Engineer: The target is a DUF5615 domain-containing protein: MTRLLLDQGLPRSTARLLAAAGWDVAHVGDIGLSRAEDLQILEHAREQGRTCVTLDADFHALLATSEAKSPSAIRIRREGLNGKAISDLLLKVWPDIESAVNEGALVTITARSVRVRALPVTTKKT

The starting antibody Fv, numbered sequentially along each chain, is: VH: QVQLVQSGAEVKKPGASVKVSCKAFGYTFTEYLIHWVRQAPGQGLEWVGWISAETGNTNYAQKFQGRVTMTRDTSISTAYMELSRLRSDDTAVYYCARTFNGAGQLQIWGQGTMVTVSS VL: DIQMTQSPSSVSASVGDRVTIACRASESINDDLNWYQQRPGKAPQLLIYAADTLQSGVPSRFSGSGSGTDFTLTINSLQPEDFATYYCQQDHSDRYTFGGGTKLEIK

Structure prediction before any mutation:
Amino acid sequence: MTRLLLDQGLPRSTARLLAAAGWDVAHVGDIGLSRAEDLQILEHAREQGRTCVTLDADFHALLATSEAKSPSAIRIRREGLNGKAISDLLLKVWPDIESAVNEGALVTITARSVRVRALPVTTKKT
Amino acid sequence: QVQLVQSGAEVKKPGASVKVSCKAFGYTFTEYLIHWVRQAPGQGLEWVGWISAETGNTNYAQKFQGRVTMTRDTSISTAYMELSRLRSDDTAVYYCARTFNGAGQLQIWGQGTMVTVSS
Amino acid sequence: DIQMTQSPSSVSASVGDRVTIACRASESINDDLNWYQQRPGKAPQLLIYAADTLQSGVPSRFSGSGSGTDFTLTINSLQPEDFATYYCQQDHSDRYTFGGGTKLEIK
């Protein structure tokens, strides 16, 4: 069962369309977290076993600097998409990222690429 | 079975307050927001606000700021809406409603509570 | 708050007619637009969500369209059970708003 938490930047209709496709999707605005701090949203997603979806870099930065193992996060770096376009995008790319997301990953989707980094993000060399 | 059961009809004088209850059955009360929507006789639907059953956090329509208070009691799975300084144009049926699974559409509605404000 | 303007406020039509109802938002709401049907004395029921997606069990004669600020509900080949009041509603913001309603009456 795919389980997502969409942040305030995403359309509510994305959650509804993904739910119709059989995913378990919550939007922060529909669970009373629209004004919550990013760390609170990440903690809620971790507790619920949900992958965060966002349009900006803040979740990725917080997860990288804290060396967290979870939650996974997906950043969509594409402007002008409506709720249906975002839903279609996530459904299309999901087979390619599902295994990594299930194990803990940061995913960045651009117009030209899907980049995946395993969590925890480390910078040390051994 | 999932349902919302509301308190009975109320008749109030202008300037009074009314408190309508909404008892939830058949689901984990704390997992969903409870919305309140009203409808004056012969008029359209008007969203009043929501309450998080989990946290007690609220969000009110601008028109009702300062006059509406929503609360809940998780021990009896009940949400409440109180409207103060009642006027004759507050005469309406007041519905509670629940969302579904992170979606914002209102799928489960209570039976409605008629509140009549008359002198 | 986002204002929703619905037109017409009422329409008379016959069984078999095609009816179109408009809904306009005061600012872009993307496709975060729902349509409800309300029969007299009953609570509203969801017809369409995400602007154009039919709720399960809703007949295919109902359709929705639009994005941004302008949205349309269309009923093709009206049936007797379709005579009701219709509301649009945005859930783009944390503060929901409804349109004023369109009453569909038998001619």

Analyst: Every structure and outcome here reflects a computed prediction of the interface, not a lab measurement.

Engineer: Does binding get worse or better with VL D91E?

Analyst: Far better, the predictions say. In CDR-L3, Asp91 forms a salt bridge with target Arg16 and a backbone hydrogen bond to target Arg12. Glutamate keeps both and also packs against Arg12, while neighbouring VL His92 gains a backbone hydrogen bond to that arginine. The same charge on a longer side chain seems to fit these arginines better. This design becomes the template.

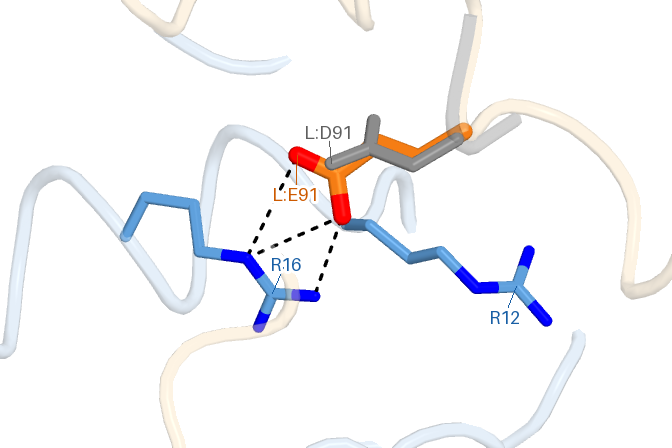
VL D91E, with the old side chain in gray, the new one in orange, and target Arg12 and Arg16 in blue. Only one of the repeated predictions is pictured each time, with dashes for its possible hydrogen bonds; the text counts only contacts that most of the models share.

Engineer: Predict the consequence of VL A50T for target engagement.

Analyst: Much weaker engagement is expected. Ala50 in CDR-L2 rests against target Ser13 and Leu17, and with threonine no reliable bound arrangement emerges. There is probably too little room against this helix for a branched side chain. Alanine stays.

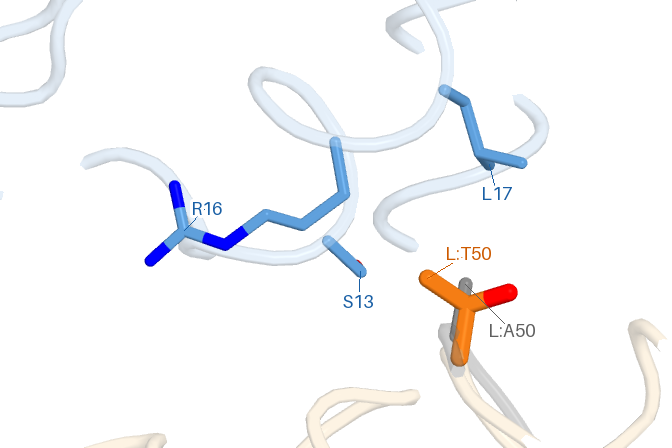
VL A50T beside target Ser13, Arg16 and Leu17.

Engineer: Is binding preserved with VL T53S?

Analyst: Yes, essentially preserved in the prediction. Thr53 in CDR-L2 leans on target Leu17, which serine, lacking the methyl group, only grazes. Elsewhere, VH Leu33 picks up target Gly32, and VL Glu91 comes near the like-charged target Asp30. These shifts may be minor or may cancel. The template keeps threonine.

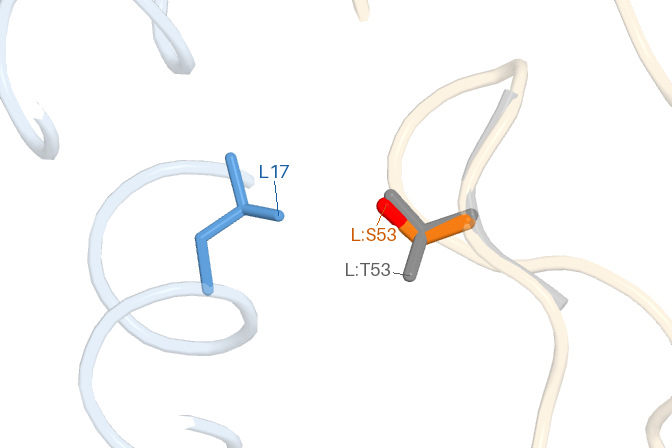
VL T53S beside target Leu17.

Engineer: VL D32L: keep or toss, binding-wise?

Analyst: Toss; predicted binding worsens sharply. Asp32 in CDR-L1 sits against target Pro11 and Arg12, hydrogen bonding to the backbone of Arg12 and Ser13 and to the Ser13 side chain. Leucine's side chain can make none of those bonds, which may be why this design has no convincing placement on the target.

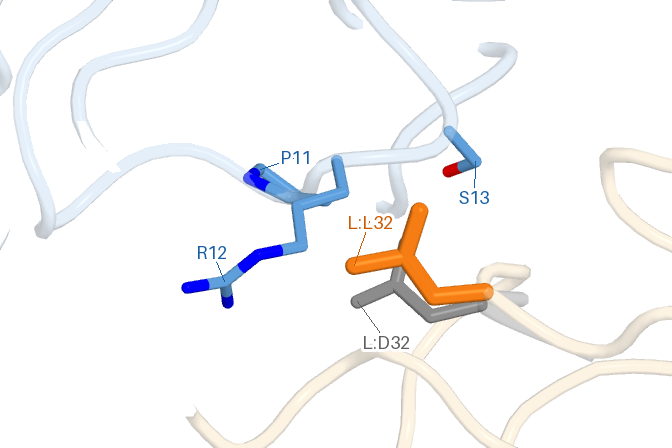
VL D32L overlaid on the template's pose, with target Pro11, Arg12 and Ser13.

Engineer: Is binding worse or better with VL D31N/E91K?

Analyst: Far worse, as modelled, so the template stands. Asp31 in CDR-L1 hydrogen bonds to target Ser13 and the backbone of target Gly83 and Lys84, while Glu91 pairs with target Arg16. With both replaced, the complex is uncertain. Lysine plausibly repels the arginines, and asparagine may accept hydrogen bonds less strongly, but neither mutation can be blamed alone.

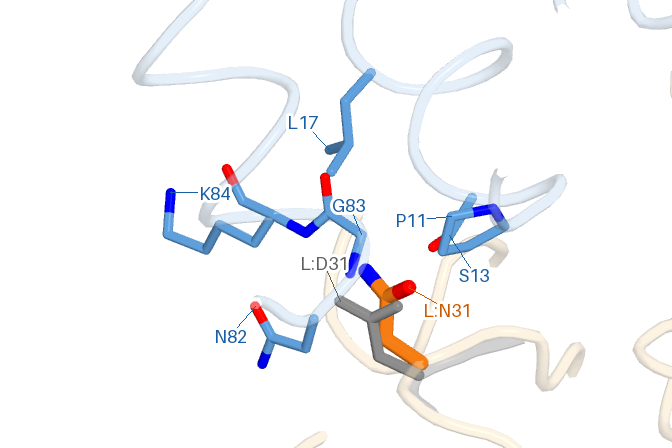
VL D31N overlaid on the template's pose, with target Ser13, Asn82, Gly83 and Lys84.

Engineer: What does VL D94S do to engagement?

Analyst: It is predicted to weaken it greatly. Asp94 in CDR-L3 makes a salt bridge with target Arg12 and a hydrogen bond to target Ser34. The serine design finds no dependable binding position, suggesting that a short, neutral hydroxyl cannot stand in for the carboxylate. Aspartate stays.

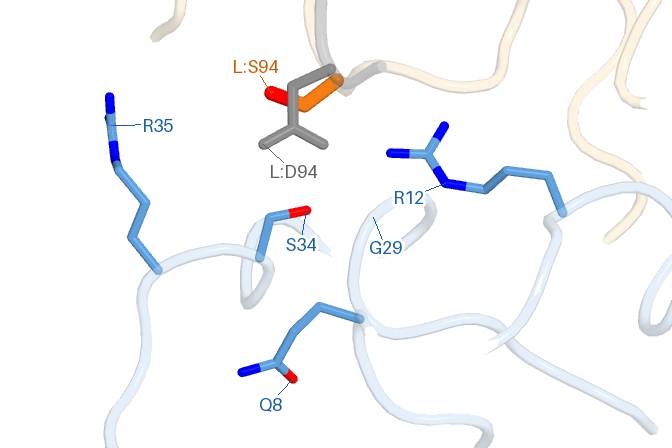
VL D94S with target Arg12, Ser34 and Arg35.

Engineer: Is binding preserved with VL D32K/Y49V?

Analyst: No, computed binding is greatly reduced, with no trustworthy docking. The pair removes Asp32's hydrogen bond acceptors and the framework Tyr49 ring that lies against target Arg16. Lysine beside target Arg12 is a likely liability, though the effects are not separated here. Neither mutation carries forward.

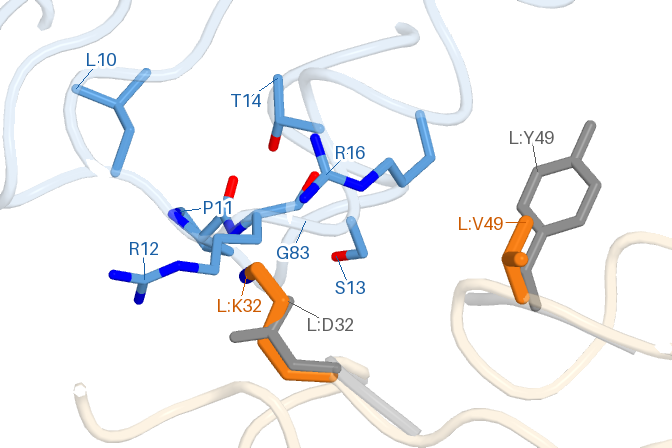
VL D32K/Y49V overlaid on the template's pose, with target Pro11, Arg12, Ser13 and Arg16.

Engineer: VH A103T: keep or toss?

Analyst: Either; predicted binding is about the same. Ala103 in CDR-H3 only brushes target Arg16 and Asp30. Threonine gains a hydrogen bond to Arg16, but through the backbone, so its side chain appears to add little. The template retains alanine.

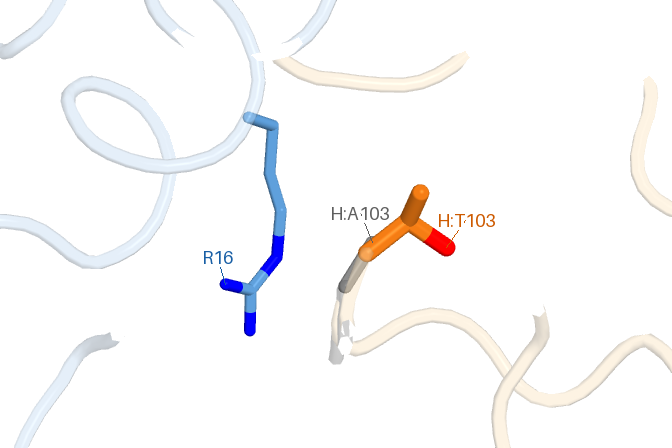
VH A103T beside target Arg16.

Engineer: Does VL S93A make binding worse or better?

Analyst: Most likely neither, by the prediction. Serine and alanine both make only glancing contact with target Arg12 from this CDR-L3 position, so the hydroxyl looks dispensable. The template is unchanged.

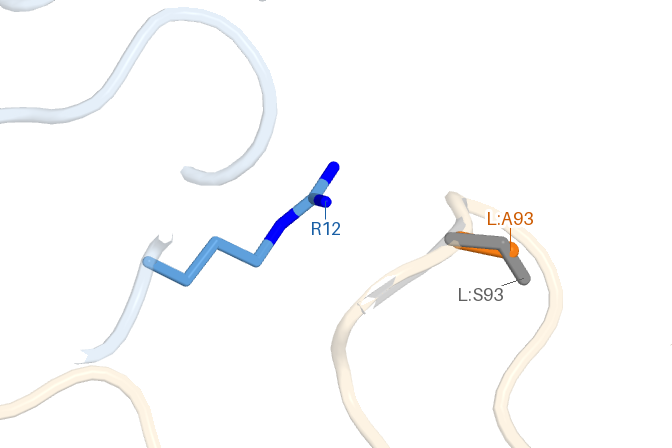
VL S93A beside target Arg12.

Engineer: Predict the consequence of VH Q105L.

Analyst: Stronger engagement is expected. Both glutamine and leucine pack against target Arg16 from CDR-H3, so the contacts alone don't explain the gain. Leucine may better suit the hydrocarbon stretch of the arginine side chain. It joins VL Glu91 in the template.

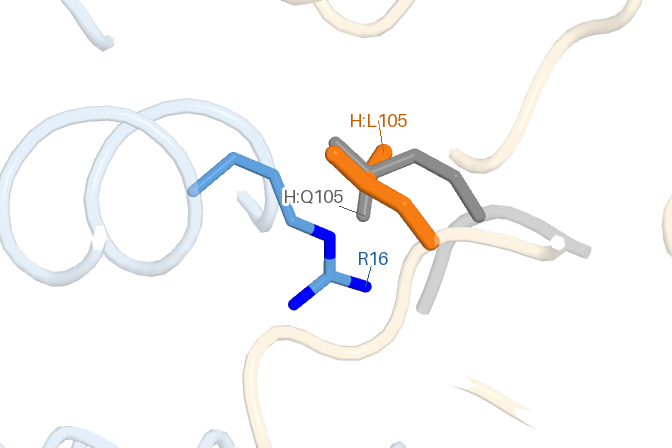
VH Q105L beside target Arg16.

Engineer: Does binding hold with VH A103N?

Analyst: Yes, it is modelled as essentially preserved. In the current template, Ala103 just skims target Ala19. Asparagine makes a backbone hydrogen bond to target Arg16, as threonine does, again without a clear benefit. The position seems tolerant, and alanine stays.

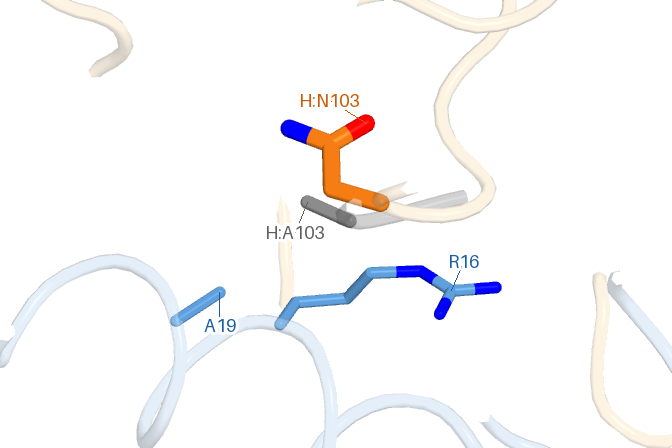
VH A103N with target Arg16 and Ala19.

Engineer: VL Y49L: keep or toss?

Analyst: Toss; predicted binding worsens. In this template, Tyr49 lies against both target Arg16 and Leu17. Leucine keeps the arginine contact but loses the other, perhaps because it cannot span as much of the helix as a broad aromatic ring.

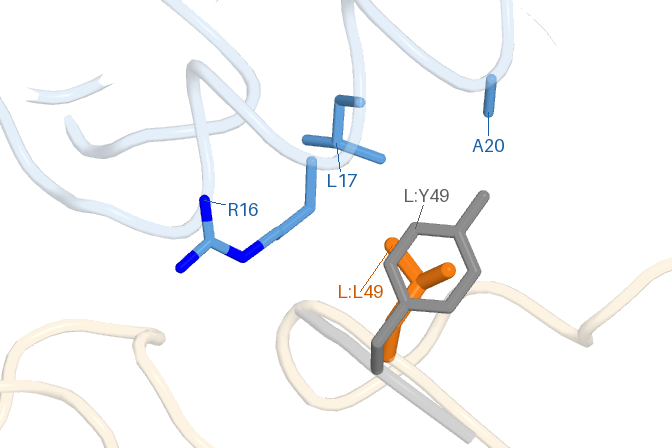
VL Y49L with target Arg16, Leu17 and Ala20.

Engineer: Is binding worse or better with VH G102E/G104N?

Analyst: Worse, according to the prediction. In CDR-H3, Gly102 has no consistent target contact, and glutamate reaches target Val25. Gly104 lightly touches target Arg16, and asparagine loses that touch. VH Phe100 now meets Arg16, and VL Glu91 gains a salt bridge with target Arg12 but approaches the negative target Asp30. VL His92 also loses its bond to Arg12. Replacing flexible glycines may reshape the loop and disturb its neighbours, though either mutation could be responsible. Both are dropped.

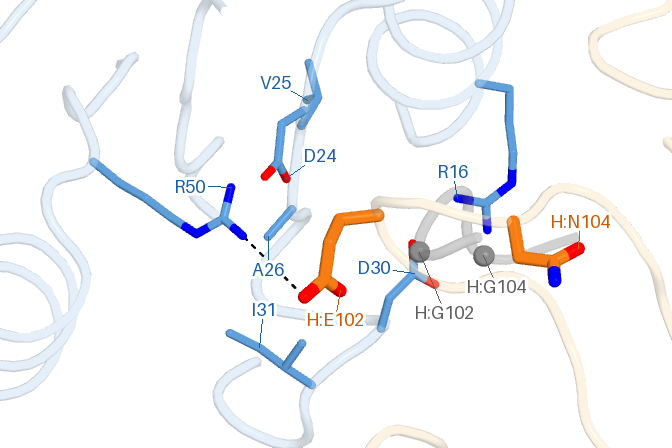
VH G102E/G104N with target Arg16, Val25 and Asp30.

Engineer: What is the consequence of VL Y49M for engagement?

Analyst: Weaker engagement is predicted. Methionine, like leucine, holds on to target Arg16 and gives up target Leu17. Hydrophobic character alone seems insufficient, and tyrosine's shape probably matters. The template keeps it.

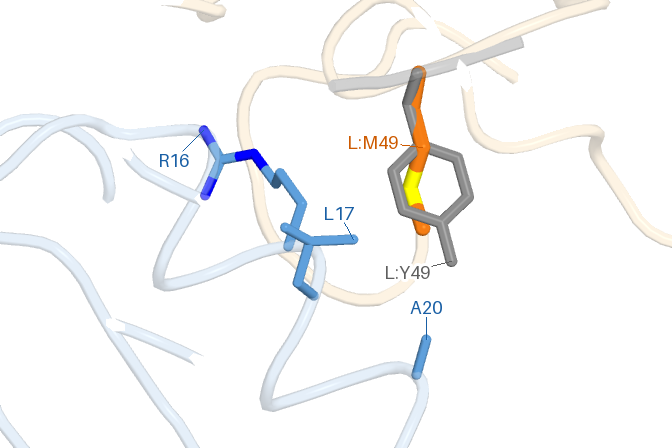
VL Y49M with target Arg16, Leu17 and Ala20.

Engineer: Is binding preserved with VH G102S/VL N30S?

Analyst: Preserved and improved, as computed. Neither glycine nor serine at VH 102 makes lasting contact with the target. In CDR-L1, Asn30 packs against target Asn82, whereas serine only grazes target Pro11, Asn82 and Gly83. Meanwhile, VL framework Ser67 gains a hydrogen bond to Asn82. The smaller residue at VL 30 may make room for that bond, but the credit belongs to the pair. Both enter the template.

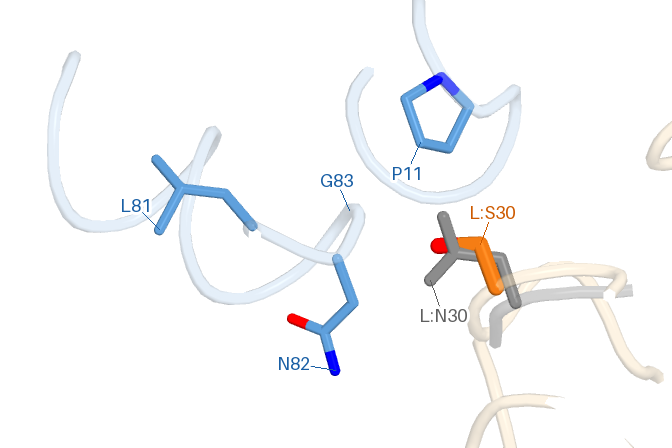
VL N30S with target Pro11, Asn82 and Gly83.

Engineer: Which design ranks best overall?

Analyst: The one combining VH G102S/Q105L with VL N30S/D91E, predicted to bind far better than the start: VH: QVQLVQSGAEVKKPGASVKVSCKAFGYTFTEYLIHWVRQAPGQGLEWVGWISAETGNTNYAQKFQGRVTMTRDTSISTAYMELSRLRSDDTAVYYCARTFNSAGLLQIWGQGTMVTVSS VL: DIQMTQSPSSVSASVGDRVTIACRASESISDDLNWYQQRPGKAPQLLIYAADTLQSGVPSRFSGSGSGTDFTLTINSLQPEDFATYYCQQEHSDRYTFGGGTKLEIK

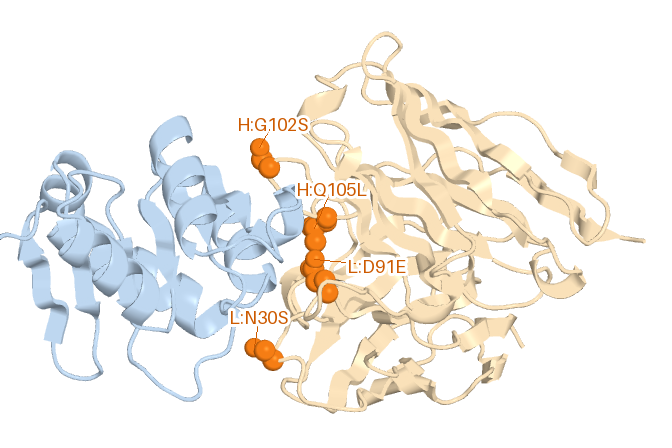
The final complex, with the target in pale blue, the binder in pale orange, and side chains that differ from the start as orange spheres.

Engineer: What does this target want from a binder?

Analyst: The predictions favor acidic side chains around target Arg12, Ser13 and Arg16: VL Asp32 for hydrogen bonds, VL Asp94 for its salt bridge, and glutamate over aspartate at VL 91. VL Asp31 links target Ser13 to the backbone of Gly83 and Lys84, though its separate worth is untested.

Along the target helix bearing Arg16 and Leu17, they favor a small alanine at VL 50, tyrosine at VL 49 and leucine over glutamine at VH 105. Serines at VH 102 and VL 30 are favored together, while VH 103, VL 53 and VL 93 tolerate the modest changes tried.

They disfavor replacing the acids near target Arg12 with neutral or positive residues, crowding VL 50, trading the VL 49 ring for a nonaromatic chain, and swapping both glycines at VH 102 and 104 for larger residues.